# Side-chain changes in a helical minibinder against SlyA

A protein surface that mixes hydrocarbon, amide and charged side chains poses a problem of balance. A binder can gain by shielding nonpolar groups from water, but it must compensate for any polar group that it buries along with them. The site considered here, on the transcriptional regulator SlyA from Pseudomonadota, presented such a mixture, and an 80-residue minibinder faced it with two helices.

Target sequence: MYTSLLTLADDTFCLRLQRAARMWRKVSDEELSKLNLSEATTTPLWLINKLGEGLRQRTLADHMGLEGQSLVRLLDQLEGAGLLIRKDDPTDRRAKALYLTDEGRNLAEQAEIVVRNIRARLLDGEPNENLAIVDRVFDKIINAASATSENSE

Starting binder sequence: MSKKEREELMQALLQIHFAIQQFVFKKINAERKAIQKVAKKYPKNKKVQKAAEKAIEKVEKVSHKFSEKSRKVTKKIQEL

Predicted structure:
């Protein structure tokens, strides 16, 4: 009984998670397009604004699930577009800290409006305690996957 | 005005306001790039470099002032 319940949840959980993420992405693209925005440029700017200017490049990469050349190309594009500036971190010369320009900050604020609209559209009426449970499940998956990678030596 | 009608009005005003912001920043960026292109064309001409630097300063001042005013308008729309 107990094992079959865990197996049943495991059998459908991954597919439902992936479907929910695809549908969330679809709604996000719809809402961003109303304001002539794209996720590719908007999400990093929103994250820098949300988490605080001076954010380390590595921290942004972790939140976005990007690494290596993908991250570098994104930051080069954003800086070339005049949306952010990279500065040396005064505490670690090898690290880059990220700052928004005036346009980047304005786009991040526009993105915040979109984020609120998406949450209202998709999660209207959902209790905060349910969302907190979901956050803990996400953290458990992320942490377990990270620990497995480190221990698979 | 109902809560739904107020929300719809706020979203419509934000769409117009954000479109104007995006258009104005597009113009500011084009001006910045034009100045930088001239400066790059004459890299050893100190007079051109100083003029470009001063022109960039003016563009950035306009950018900052517009950004500040735009944020105030955004806040007023959200308070509807």
């Amino acid at each position: 009984m107990y094992t079959s319940l865990l197996t049943l949840a495991d059998d459908t959980f991954c597919l439902r998670l992936q479907r929910a993420a695809r549908m969330w992405r679809k709604v996000s693209d719809e809402e961003l397009s109303k304001l002539n925005l794209s996720e590719a440029t908007t999400t990093p700017l929103w994250l820098i604004n949300k988490l605080g200017e001076g954010l380390r490049q590595r921290t942004l990469a972790d939140h976005m699930g990007l690494e290596g050349q993908s991250l570098v190309r994104l930051l080069d594009q954003l800086e070339g577009a005049g949306l952010l500036i990279r500065k040396d971190d005064p505490t670690d010369r090898r690290a880059k800290a990220l700052y928004l320009t005036d346009e980047g900050r304005n786009l991040a604020e526009q993105a915040e409006i979109v984020v609120r609209n998406i949450r209202a559209r998709l999660l209207d009426g959902e209790p905060n305690e349910n969302l907190a449970i979901v956050d803990r499940v996400f953290d458990k998956i992320i942490n377990a996957a990270s620990a497995t990678s480190e221990n698979s030596e | 005005m109902s809560k739904k009608e107020r929300e719809e009005l706020m979203q419509a005003l934000l769409q117009i306001h954000f479109a104007i912001q995006q258009f104005v920043f597009k113009k500011i960026n084009a001006e910045r790039k034009a100045i930088q292109k001239v400066a790059k064309k004459y890299p050893k001409n100190k007079k051109v470099q100083k003029a470009a630097e001063k022109a960039i300063e003016k563009v950035e001042k306009v950018s900052h002032k517009f950004s500040e005013k735009s944020r105030k308008v955004t806040k007023k729309i959200q308070e509807l």

All structures and effects described here came from computation, and none was measured in an experiment. Each candidate was made from, and compared with, the best design so far, called the reference. Changed residues always belonged to the binder, and their contact partners to the target.

## The polar contacts at Asn117, Gln110 and Glu109

The first candidate carried arginine in place of Gln11 and tyrosine in place of Glu60. Gln11 had hydrogen-bonded to target Asn117, whereas Glu60 had only grazed Asp102. Predicted affinity stayed about the same. Arg11 lay near the like-charged Lys34, Tyr60 remained marginal, and binder Lys33 gained a hydrogen bond to the Gly80 backbone.

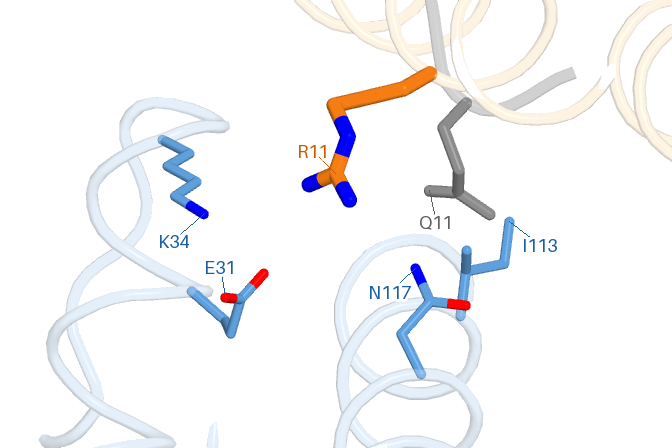
Arginine (orange) in place of Gln11 (gray), with target Glu31, Lys34, Ile113 and Asn117 in blue. Here and below, any dashes link polar atoms that lie close in one sampled model; the text goes by what most predictions agree on, which may be fewer bonds.

Threonine was next put in place of Gln22, whose amide had hydrogen-bonded to target Gln110 and the Leu35 backbone. The change was predicted to be harmless. The shorter side chain made no lasting contact, suggesting that those bonds had contributed little net energy.

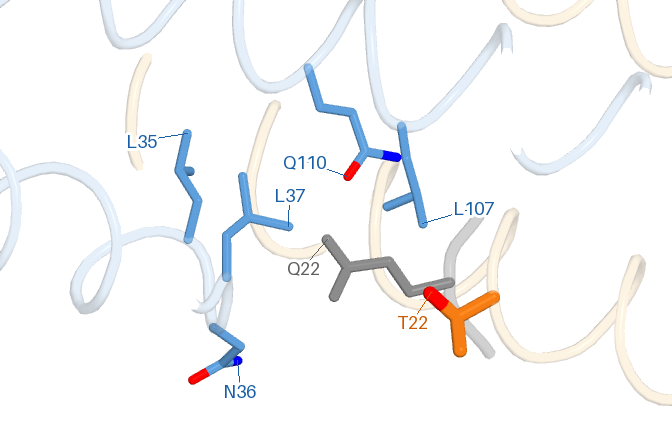
Threonine in place of Gln22, with target Leu35, Asn36, Leu37, Leu107 and Gln110.

On the second helix, glutamate was tried in place of Arg71, which had packed against target Glu109 in a salt bridge while lying near Arg105. Predicted affinity hardly moved. Glu71 faced the like charge of Glu109; meanwhile, binder Asn29 traded its bond with Glu103 for the Ala81 backbone, and Lys33 reached the Gly80 backbone. Relief of the repulsion from Arg105 may have offset the lost bridge.

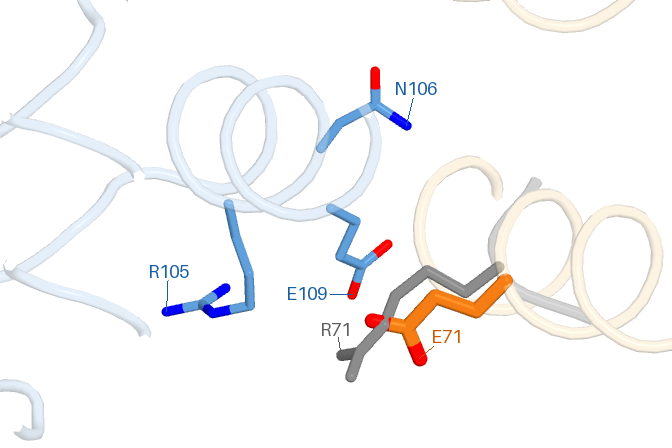
Glutamate in place of Arg71, with target Arg105, Asn106 and Glu109.

Arginine in place of Gln11, the partner of target Asn117, was then tested alone. It was predicted neither to improve nor to impair binding. Arg11 found no stable partner, so the original hydrogen bond appeared dispensable.

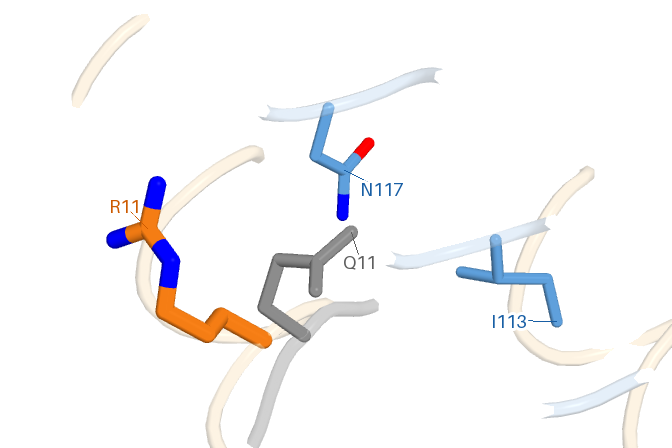
Arginine in place of Gln11, with target Ile113 and Asn117.

Another candidate combined histidine in place of Gln11 with arginine in place of Ser67. The glutamine had bonded to target Asn117, and the serine had rested against Asp102 and bonded to Asn106. Together, the changes were predicted to be harmless. His11 lay against Lys34, Arg67 touched Asp102 and Arg105 and formed a salt bridge with Glu109, and binder Lys33 again reached the Gly80 backbone. The new contacts perhaps only compensated for the old.

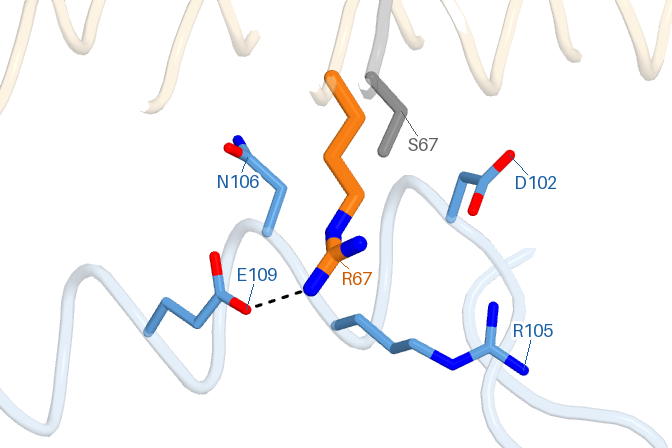
Arginine in place of Ser67, with target Asp102, Arg105, Asn106 and Glu109.

## The middle of the site, from Leu35 to Glu103

With the starting design still the reference, tyrosine was put in place of Phe18, which had nestled among target Leu35, Gln110 and Ile113. Predicted affinity fell. Tyr18 kept the same neighbours, so the contacts did not explain the loss, although partial burial of its hydroxyl was a possible cost.

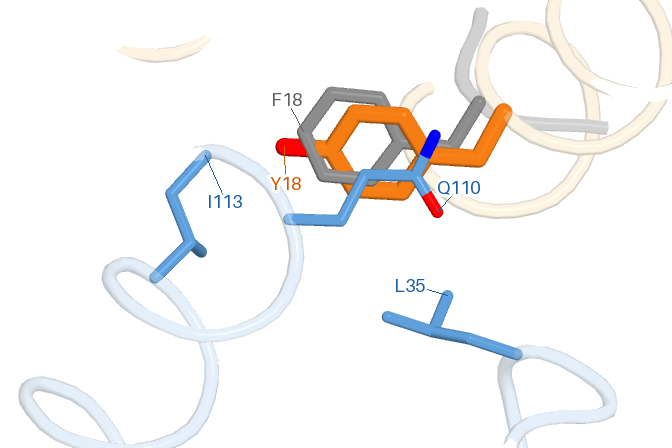
Tyrosine in place of Phe18, with target Leu35, Gln110 and Ile113.

Glutamate in place of Gln22 introduced a charge where the amide had bonded to target Gln110 and the Leu35 backbone. Predicted binding was essentially unchanged. Like threonine, glutamate held no persistent contact, again implying that these bonds were expendable. Binder Gln11 came to rest against Lys34.

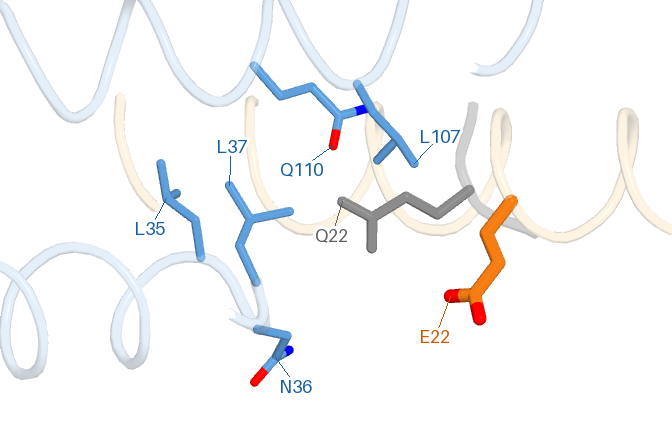
Glutamate in place of Gln22, with target Leu35, Asn36, Leu37, Leu107 and Gln110.

The next candidate had alanine in place of Phe25, whose ring had covered target Asp102, Glu103 and Asn106. This was predicted to improve binding, and the candidate became the reference. Ala25 touched only Glu103, which binder Ile28 now also reached. Binder Asn29 switched from Glu103 to the backbones of Gly80 and Ala81, while Gln21 and Ser63 lost their bonds to Asn106 and Asp102, respectively. The bulky ring had probably suited this acidic patch poorly, and its removal may have let the helix settle differently.

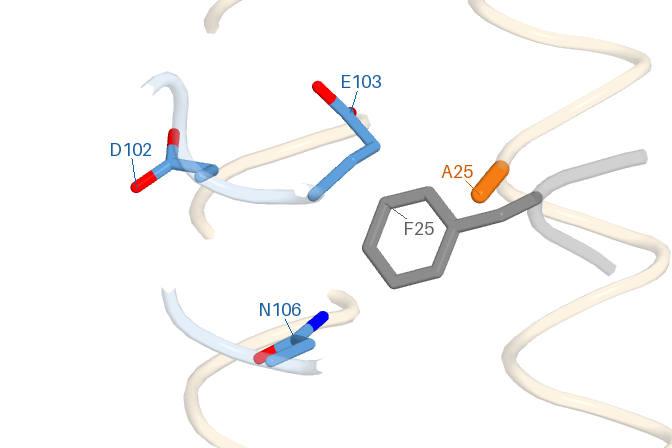
Alanine in place of Phe25, with target Asp102, Glu103 and Asn106.

Alanine in place of Gln15 was then paired with leucine in place of Gln78. Gln15 had bonded to the backbone of target Lys34 and leaned on Leu35, while Gln78 had touched Ile113. Predicted affinity rose, and both changes joined Ala25 in the reference. Ala15 scarcely reached its former partners, and Leu78 stayed against Ile113. A better nonpolar match there was plausible, but neither change was tested separately.

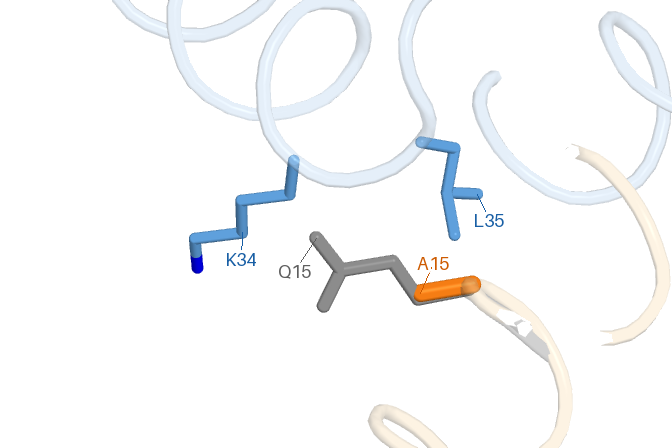
Alanine in place of Gln15, with target Lys34 and Leu35.

Arginine was tried in place of Phe18, the ring lying against target Leu35, Gln110 and Ile113. It was predicted to diminish binding greatly. No reliable model of the complex emerged, so new contacts could not be assigned. A charged group would presumably be costly to bury beside leucine and isoleucine.

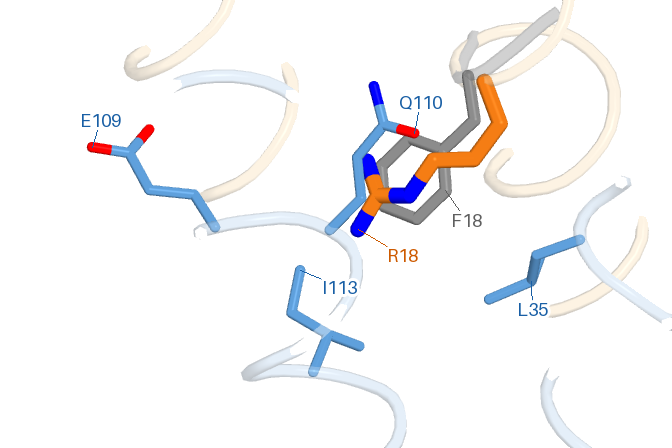
Arginine in place of Phe18, overlaid on the reference pose, with target Leu35, Glu109, Gln110 and Ile113.

## The flanks near Gly80, Glu103 and Asn117

Methionine was put in place of Arg32, which formed a salt bridge with target Glu103 in the reference. Predicted affinity fell sharply. Met32 had no steady partner, although binder Ala15 and Gln22 gained hydrogen bonds to Asn36, as did Asn29 to Gly82. These apparently could not replace the charge pair.

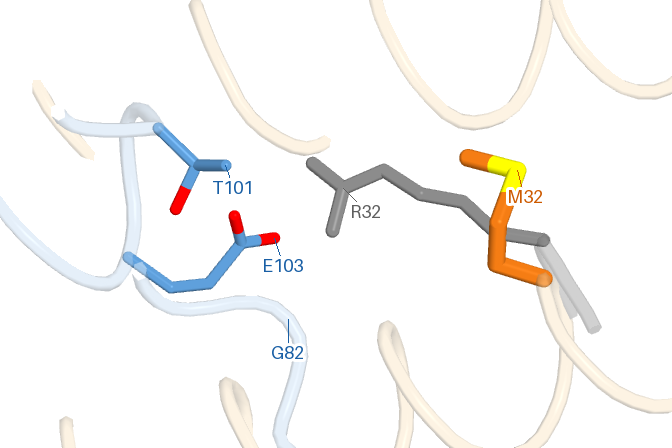
Methionine in place of Arg32, with target Gly82, Thr101 and Glu103.

Tryptophan was introduced in place of Gln11, which by now only brushed target Lys34 and Leu35. The change was predicted to boost binding and was carried forward. The indole spread across Leu35, Ile113 and Asn117, probably covering nonpolar surface that glutamine, arginine and histidine had left unused.

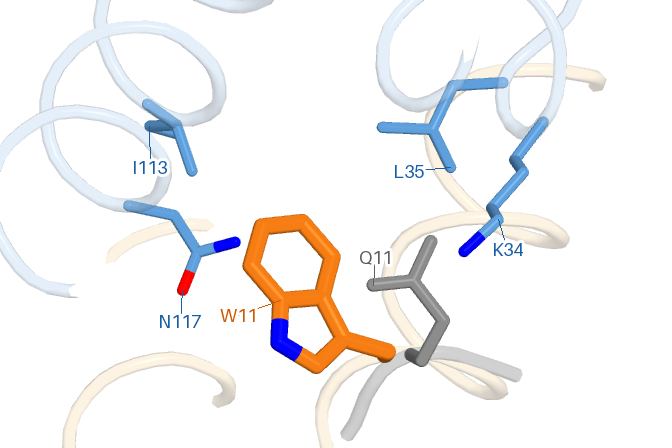
Tryptophan in place of Gln11, with target Lys34, Leu35, Ile113 and Asn117.

The new reference then received tyrosine in place of Arg32, the salt-bridge partner of target Glu103. This was predicted to be very harmful. Tyr32 made no sustained contact, while binder Gln22 gained packing against Asn36 and Asn29 bonded to the Gly82 backbone. As with methionine, the missing positive charge was the likely cause.

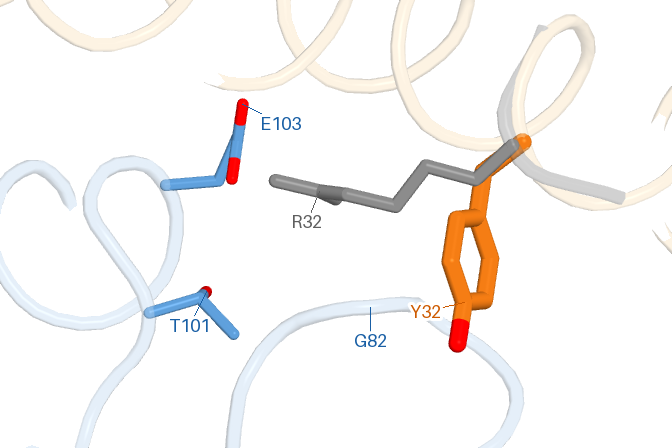
Tyrosine in place of Arg32, with target Gly82, Thr101 and Glu103.

One position along, glutamine was tested in place of Lys33, which had hydrogen-bonded to the backbone of target Gly80. Predicted affinity held level, and the reference kept its lysine. Gln33 made the same bond, suggesting that a neutral donor sufficed.

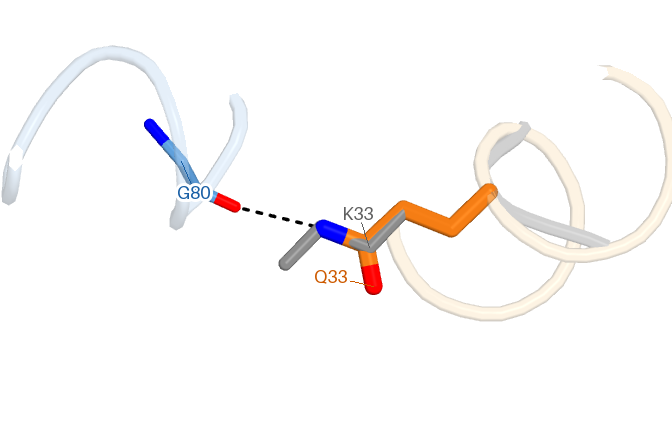
Glutamine in place of Lys33, with target Gly80.

## The surface around Leu37 and Leu107

Leucine in place of Phe18 put a smaller hydrocarbon where the ring had met target Leu35, Gln110 and Ile113. It was predicted to impair binding severely. Leu18 retained Leu35 and Gln110 but touched Leu37 instead of Ile113. Binder Gln22 lost its hydrogen bonds, Thr74 bonded to Gln110, and Glu60 approached the like-charged Asp102. The ring's size and shape thus seemed to matter beyond its hydrophobicity.

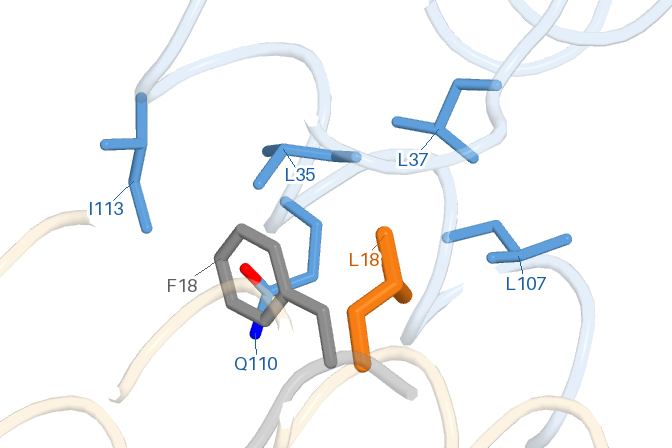
Leucine in place of Phe18, with target Leu35, Leu37, Leu107, Gln110 and Ile113.

Arginine was put in place of Ala25, which had rested against target Glu103. Predicted affinity fell steeply. Arg25 lay along Leu83, Glu103 and Leu107 without forming a salt bridge. Binder Phe18 exchanged Ile113 for Leu37, Gln22 lost its hydrogen bonds, and Ala15 and Ala19 met Asn36. The long side chain had probably displaced the helix, consistent with the earlier preference for alanine over phenylalanine.

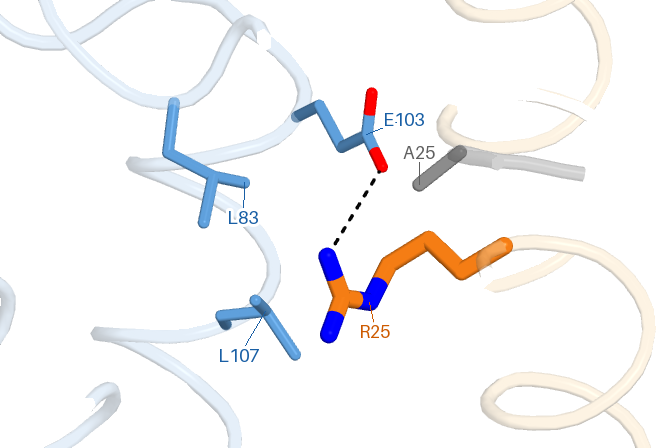
Arginine in place of Ala25, with target Leu83, Glu103 and Leu107.

Arginine was also examined in place of Gln22, the hydrogen-bond partner of target Gln110 and the Leu35 backbone. The change was predicted to diminish binding. Arg22 kept the backbone bond, lost Gln110 and pressed against Asn36, Leu37 and Leu107; binder Asn29 touched Gly82, and Glu60 neared Asp102. Because threonine and glutamate had shed the Gln110 bond without penalty in the starting design, added bulk or positive charge was the likelier cause.

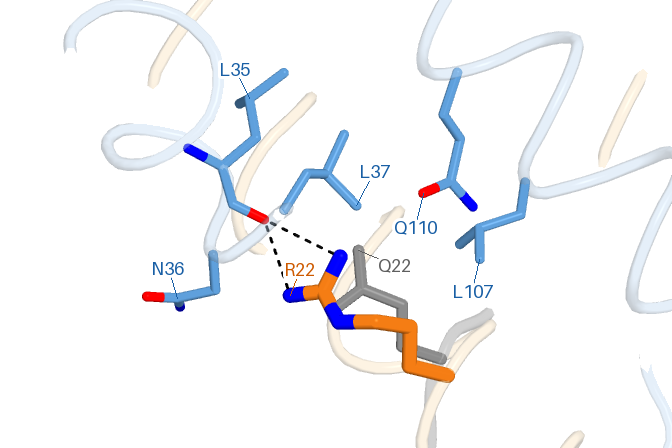
Arginine in place of Gln22, with target Leu35, Asn36, Leu37, Leu107 and Gln110.

## The interface as a whole

The best design carried Trp11, Ala15, Ala25 and Leu78. Its predicted affinity was far above that of the starting design, and its interface was modelled with confidence.

Final binder sequence: MSKKEREELMWALLAIHFAIQQFVAKKINAERKAIQKVAKKYPKNKKVQKAAEKAIEKVEKVSHKFSEKSRKVTKKILEL

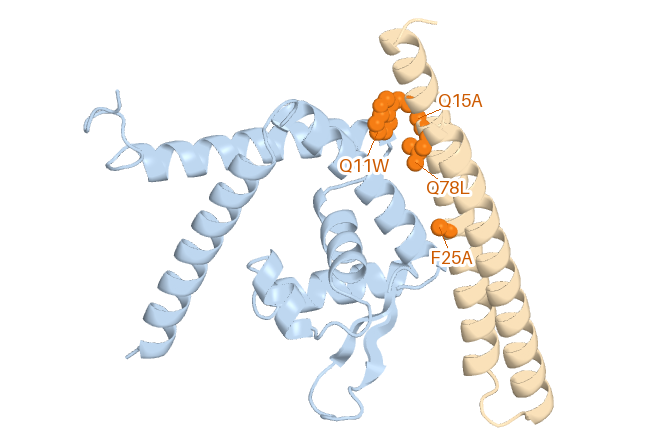
The final complex, with the target in pale blue, the binder in pale orange and side chains that differ from the start as orange spheres.

The predictions favored a binder anchored by both nonpolar packing and a charge pair. Around target Leu35 and Ile113, they preferred phenylalanine at binder position 18 and tryptophan at 11, supported by Ala15 and Leu78 as a pair. At target Glu103, they preferred arginine at binder position 32 and a small side chain at 25. The polar contacts of binder positions 22, 33, 67 and 71 appeared more negotiable, each tolerating at least one replacement. The changes to avoid, by these predictions, were tyrosine and especially leucine or arginine at 18, an uncharged residue at 32, bulk at 25 and arginine at 22.